The starting design was a 114-residue nanobody that found no well-defined position on its target, a phage antirepressor protein.

Target sequence: METKIALFKGRRIRKALHNKEWWFVIADIVEVLTDSVQVGGYIKDMRRRDPELNKGWGQIATPLSIQTEGGVQQLNCANTERITI

Starting nanobody: DVQLQESGGGLVQAGGSLRLSCAASGSTSLLFIRGWWRQAPGKEREFVARITLIGDAKLADSVKGRFTISIDSAENTLALQMNRLKPEDTAVYYCFAKFLREYWGQGTQVTVSS

Here is the predicted structure of the unmutated complex.
């Protein structure tokens, strides 16, 4: 599975093609939207404050193989339908 | 969580204008798409307009040229400017937002008298 880059507001968001759809790394999206230095904590807090999001997390977020500086890692991704119209 | 509150609804004569606003609170920095849907009595809820964070707007054919959607990022409010209103625009207007899931407001009544 090959990791690609999308640009959003000039910022880099990692994506991968999975089941003929693009899936985007959720942490990268959150970083771009919030400019947070603690993205993992932000996501954890977001899920804690939104019971419906937290309940549905396993259906929203799919771990996919993504290239990182430390090698290929399983990162939570959301498909285009979850982050666009 | 995200909470949405509409305002600006009311009674207006045909040909008039109204401006709806939607204030968002909670985890609002993550709202990727915002928009408006409406529901007339006895009808299904129907799409009116949406706008993305990058300013890409889409409007239903029935309101193109009459309605304008915008976001005031400084105030974190969504607006719907409705001009040349017709009786068939009478409905409850719902603010919605989307990031990973959909969020809905309670609705505001718009009534256009002939």
């Amino acid at each position: 599975m090959e990791t690609k880059i999308a640009l959003f507001k000039g910022r880099r968001i990692r994506k991968a093609l999975h089941n003929k759809e693009w899936w985007f790394v959720i942490a990268d999206i959150v970083e771009v939207l919030t400019d947070s230095v603690q993205v993992g904590g932000y996501i954890k807090d977001m899920r804690r404050r939104d019971p419906e999001l937290n309940k549905g997390w396993g259906q929203i977020a799919t771990p996919l193989s993504i290239q990182t500086e430390g090698g290929v890692q399983q990162l939570n991704c959301a498909n285009t339908e979850r982050i666009t119209i | 969580d995200v909470q949405l509150q509409e305002s600006g609804g009311g009674l207006v004569q045909a040909g008039g204008s109204l401006r709806l606003s939607c204030a968002a609170s909670g985890s609002t920095s993550l709202l990727f798409i915002r928009g408006w849907w409406r529901q007339a009595p006895g009808k299904e809820r129907e799409f009116v307009a949406r706008i993305t964070l990058i300013g890409d707007a889409k409007l239903a054919d029935s309101v193109k040229g009459r309605f304008t959607i915008s976001i005031d990022s400084a105030e974190n409010t969504l607006a719907l400017q409705m001009n040349r209103l017709k009786p068939e625009d009478t409905a409850v207007y719902y603010c919605f937002a989307k990031f990973l899931r959909e969020y809905w407001g309670q609705g505001t009544q718009v009534t256009v008298s002939s």

All structures and binding effects described here were computed, and only experiments could confirm them. Numbering runs sequentially along each chain, not by an antibody scheme. Each round began from the best design so far, called the parent sequence.

Round 1 paired I33P in CDR1 with R50S in CDR2 and was predicted to be tolerated, with no real gain, so the parent sequence stayed. S50 lay against target I85, while P33 found no lasting partner.

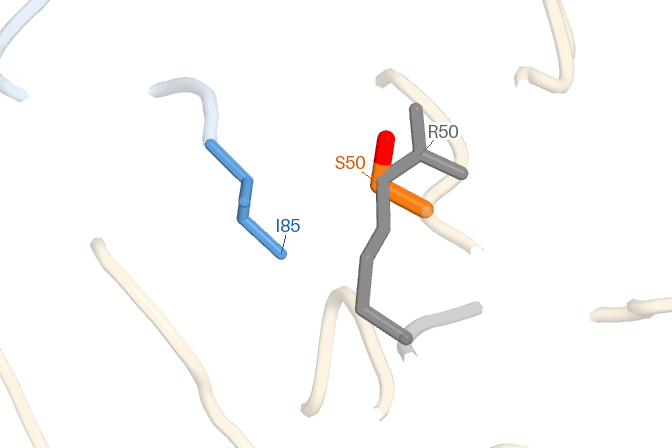
R50S beside target I85, with the old side chain gray, the new one orange and target residues blue, as in all close-ups. In every panel, a dashed line is a polar contact in that particular model; some don't hold up in repeat predictions, and the text doesn't count them.

Round 2 tried R101T in CDR3, which underperformed in silico and was dropped. Neither version docked reliably, so contacts could not explain the difference.

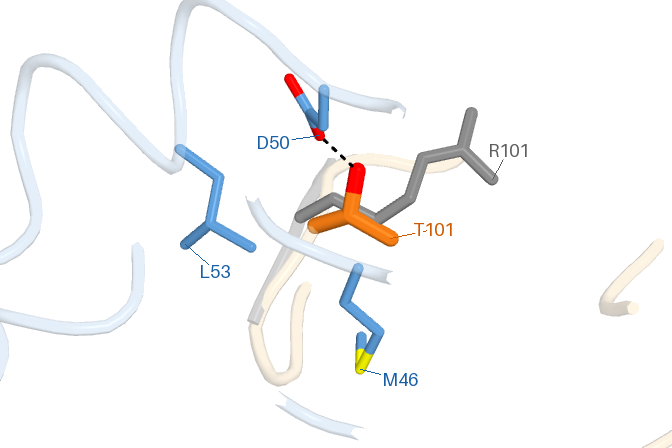
R101T near target M46, D50 and L53, with the old binder overlaid on the new pose.

In round 3, the CDR1 replacements L30K and I33A gave a design predicted to bind more tightly, and both were kept. The nanobody now had a defined position, although A33 only grazed target T84 and K30 made no consistent contact. Removing hydrophobic bulk may have helped the loop settle, but neither replacement was tested alone.

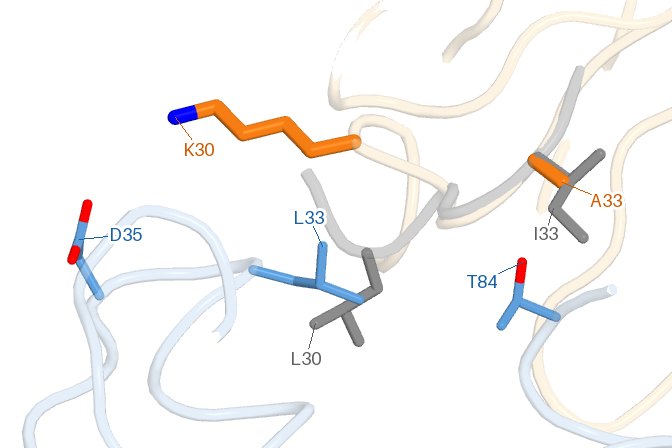
L30K and I33A near target L33, D35 and T84, with the old binder overlaid on the new pose.

Round 4 combined T28L with R101I, was predicted to be severely damaging, and was discarded. In the parent sequence, T28 rested on target M46, while R101 formed salt bridges with target D50 and E52 and leaned on target L53. The variant had no settled placement. Losing a positive charge beside two acidic residues was a plausible cause, though T28L may have contributed.

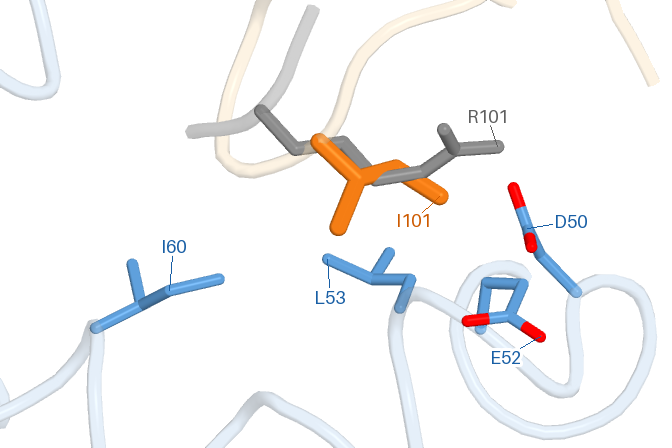
R101I with target D50, E52, L53 and I60.

With F99D in round 5, the nanobody was predicted to bind far more weakly, so F99 stayed. This CDR3 ring had nestled against target I29, V30 and M46, and the aspartate variant no longer docked reliably. A small, charged side chain probably could neither cover that nonpolar patch nor repay the cost of shedding its water.

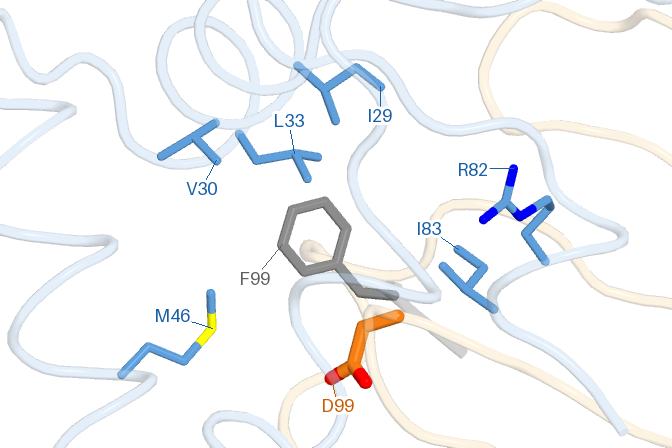
F99D with target I29, V30, L33, M46, R82 and I83.

Round 6 made the CDR1 replacement F32L, which outperformed the parent sequence in silico and was adopted. Neither side chain touched the target consistently, but binder A33, R50 and F96 all gained contact with target I85. The benefit therefore seemed indirect, perhaps a reseating of the nanobody around the end of the target chain.

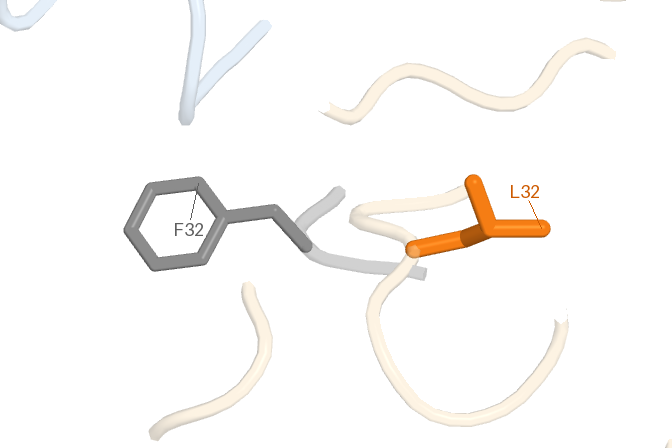
F32L, with the old binder overlaid on the new pose and no target residue near enough to draw.

Round 7 tested L100V in CDR3, which was predicted to be highly damaging and was not kept. L100 had fitted among target I26, L53, W57 and I60 while its backbone hydrogen-bonded to target R82. With valine, the defined binding position disappeared. Although also hydrophobic, valine is shorter and branches next to the backbone, so it probably could not reach into this pocket.

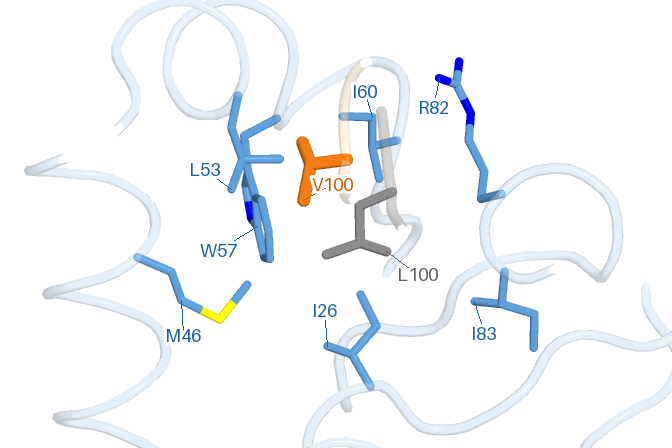
L100V with target I26, M46, L53, W57, I60, R82 and I83, the variant overlaid on the earlier pose.

L31I and R101G came together in round 8, underperformed badly in silico, and were set aside. Binder L31 had covered target L33, T34 and M46, and R101 had paired with target D50 and E52. The variant's placement was uncertain. Glycine cannot make those salt bridges and isoleucine changes the shape of the CDR1 contact, so either could have been responsible.

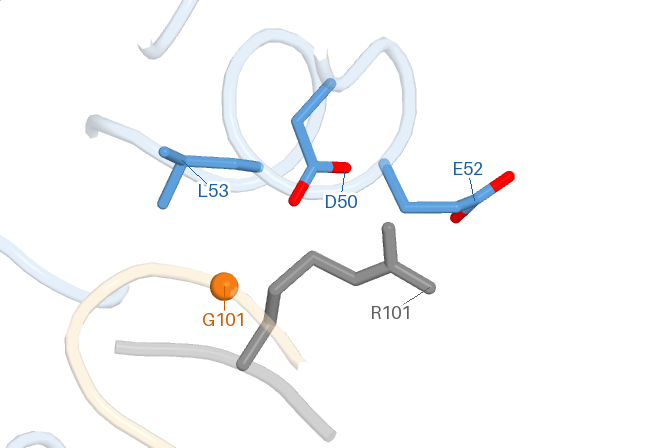
R101G with target D50, E52 and L53.

Round 9 introduced L31F and L100Y, and the variant was predicted to bind more weakly, leaving the parent sequence unchanged. F31 lost the leucine's contacts, and Y100 lay against target E52, G56 and Q59 instead of in the pocket. The whole nanobody shifted: its W37, L53 and I54 met target I85, I29 and F24, respectively, while its A33 and R50 left target I85. One or both rings may have been too bulky for the earlier fit.

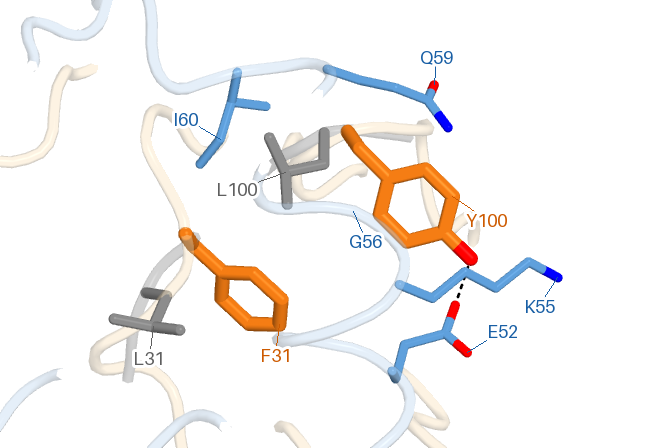
L100Y and L31F with target E52, K55, G56, Q59 and I60, the old binder overlaid on the new pose.

The CDR2 replacement T52Q, in round 10, was predicted to be advantageous and entered the parent sequence. Threonine had made no stable contact, whereas glutamine lay along target T84 and hydrogen-bonded to the backbone of target I85, probably thanks to its longer reach. Binder L31 also gained target V30, and binder K98 formed a salt bridge with target E81, although binder E102 came close to that same negative charge.

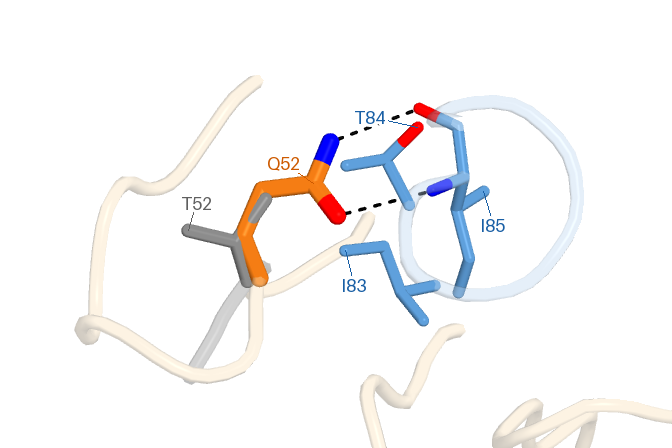
T52Q with target I83, T84 and I85.

Round 11 brought T28Y and K98R, a pair that underperformed in silico and was dropped. Y28 kept the contact with target M46 and added target Y42 and D50, hydrogen-bonding to the latter. R98 preserved the lysine's contact with target R82 and its bond to the T84 backbone, but lost both the salt bridge and the hydrogen bond to target E81. Binder Q52 also lost its bond to target I85. These losses may have outweighed the tyrosine's broader contact.

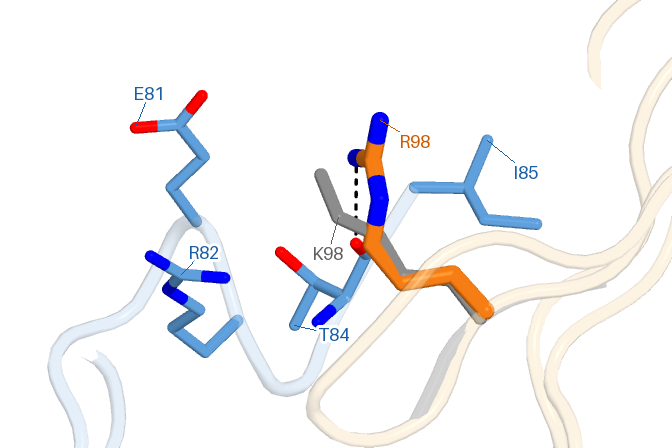
K98R with target E81, R82, T84 and I85.

In round 12, L53N with K98R gave a variant predicted to bind much more weakly, and neither was carried forward. Binder N53 touched target L33, as the leucine had. R98 held the hydrogen bonds to the target E81 and T84 backbones but lacked the salt bridge, and binder L31 lost target V30. Such modest changes did not readily explain so large a decline.

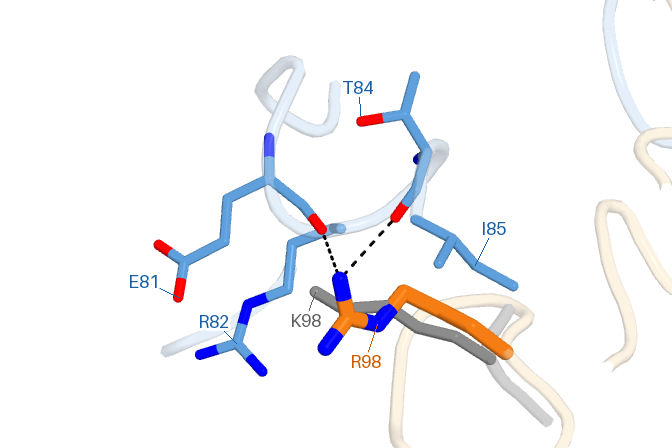
K98R beside target E81, R82, T84 and I85.

Round 13 joined R34L to L53I, was predicted to be strongly damaging, and was discarded. Binder R34 had brushed target I85 and binder L53 had rested on target L33, but neither new residue held a contact. Binder I54 also left target F8, and K98 lost its links to the target E81 charge and T84 backbone. Although binder L31 gained contact with target M46, the pattern suggested a wider loosening of the interface.

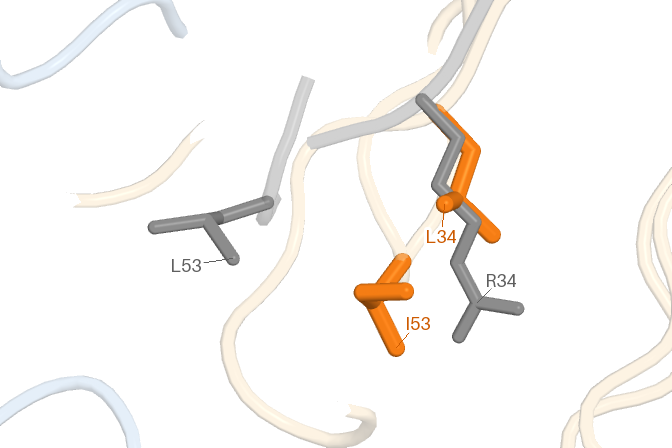
L53I and R34L, with the old binder overlaid on the new pose and no target residue near enough to draw.

Round 14 placed two lysines in CDR3, L100K and Y103K; the variant greatly underperformed in silico, and the parent sequence stood. L100 had filled the hydrophobic pocket and Y103 had hydrogen-bonded to target D50, but no reliable docking remained. A charge at the pocket was the likelier problem, though the two effects were not separated.

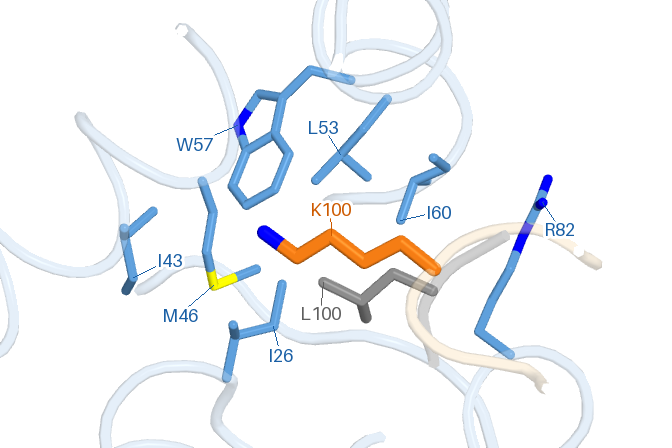
L100K with target I26, I43, M46, L53, W57, I60 and R82, the variant overlaid on the earlier pose.

Round 15 combined T28Y with L53N, and the result was predicted to bind more tightly, becoming the parent sequence. Where threonine had touched only target M46, Y28 spread across Y42, M46 and R49 and hydrogen-bonded to the target backbone at D45 and M46. N53 stayed against target L33 and added a bond to the target I83 backbone, which a leucine side chain cannot make. Binder S27 lost its bond to target Y42. Both replacements had fared poorly alongside K98R, which pointed to the arginine as the likely liability in those rounds.

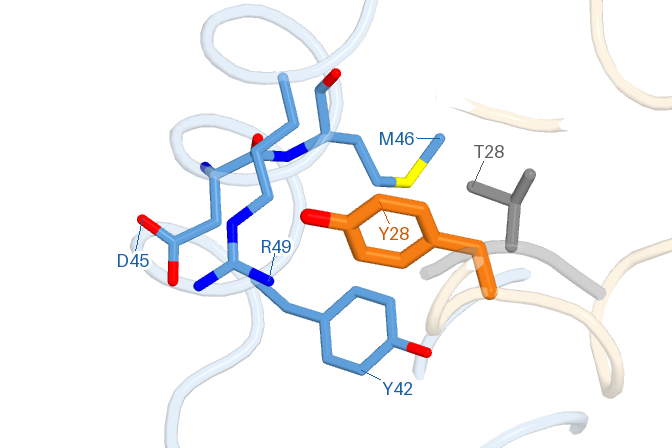
T28Y with target Y42, D45, M46 and R49.

Round 16 made the CDR2 replacements R50G and I54S, which were together predicted to be advantageous and were kept. R50 had pressed against target I85 and hydrogen-bonded to its backbone; G50 scarcely reached it, and binder K58 supplied a backbone bond instead. S54 retained the isoleucine's contact with target F8 but not with K9. Reduced contact did not itself explain the gain, though removing the arginine may have made room for K58.

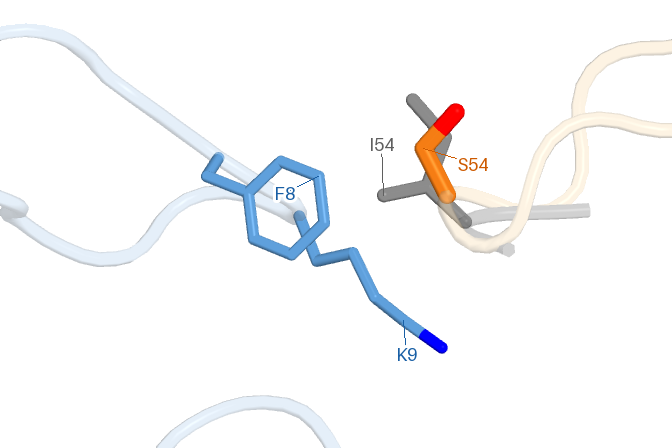
I54S with target F8 and K9.

The best design overall came from round 16 and carried T28Y, L30K, F32L, I33A, R50G, T52Q, L53N and I54S. It had a confidently modelled interface and was predicted to bind far more tightly than the start.

Final nanobody: DVQLQESGGGLVQAGGSLRLSCAASGSYSKLLARGWWRQAPGKEREFVAGIQNSGDAKLADSVKGRFTISIDSAENTLALQMNRLKPEDTAVYYCFAKFLREYWGQGTQVTVSS

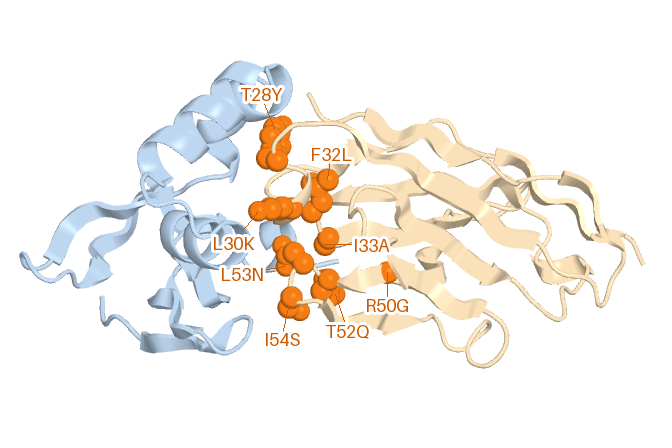
The whole final complex, with the target pale blue, the binder pale orange and side chains that differ from the start as orange spheres.

The predictions favored a hydrophobic center made of binder L100 in the pocket of target I26, L53, W57 and I60, binder F99 against target I29, V30, M46 and I83, and binder L31 alongside. Around it they favored positive charge and hydrogen bonding, with R101 and Y103 facing target D50, and lysine rather than arginine at binder position 98, facing the target E81 and T84 backbones. The better designs also offered tyrosine at position 28 to target Y42 and M46, and surrounded target I85 with nonpolar A33 and F96 and with Q52 and K58 bonding to its backbone. Leucine at binder position 32 helped without direct contact, while N53 and the small residues at 33, 50 and 54 were supported only as parts of pairs. The predictions argued against putting charge into the hydrophobic center, changing the size or branching of binder leucines 31 and 100, and removing R101, with the most direct evidence coming from the single replacements F99D, L100V and R101T.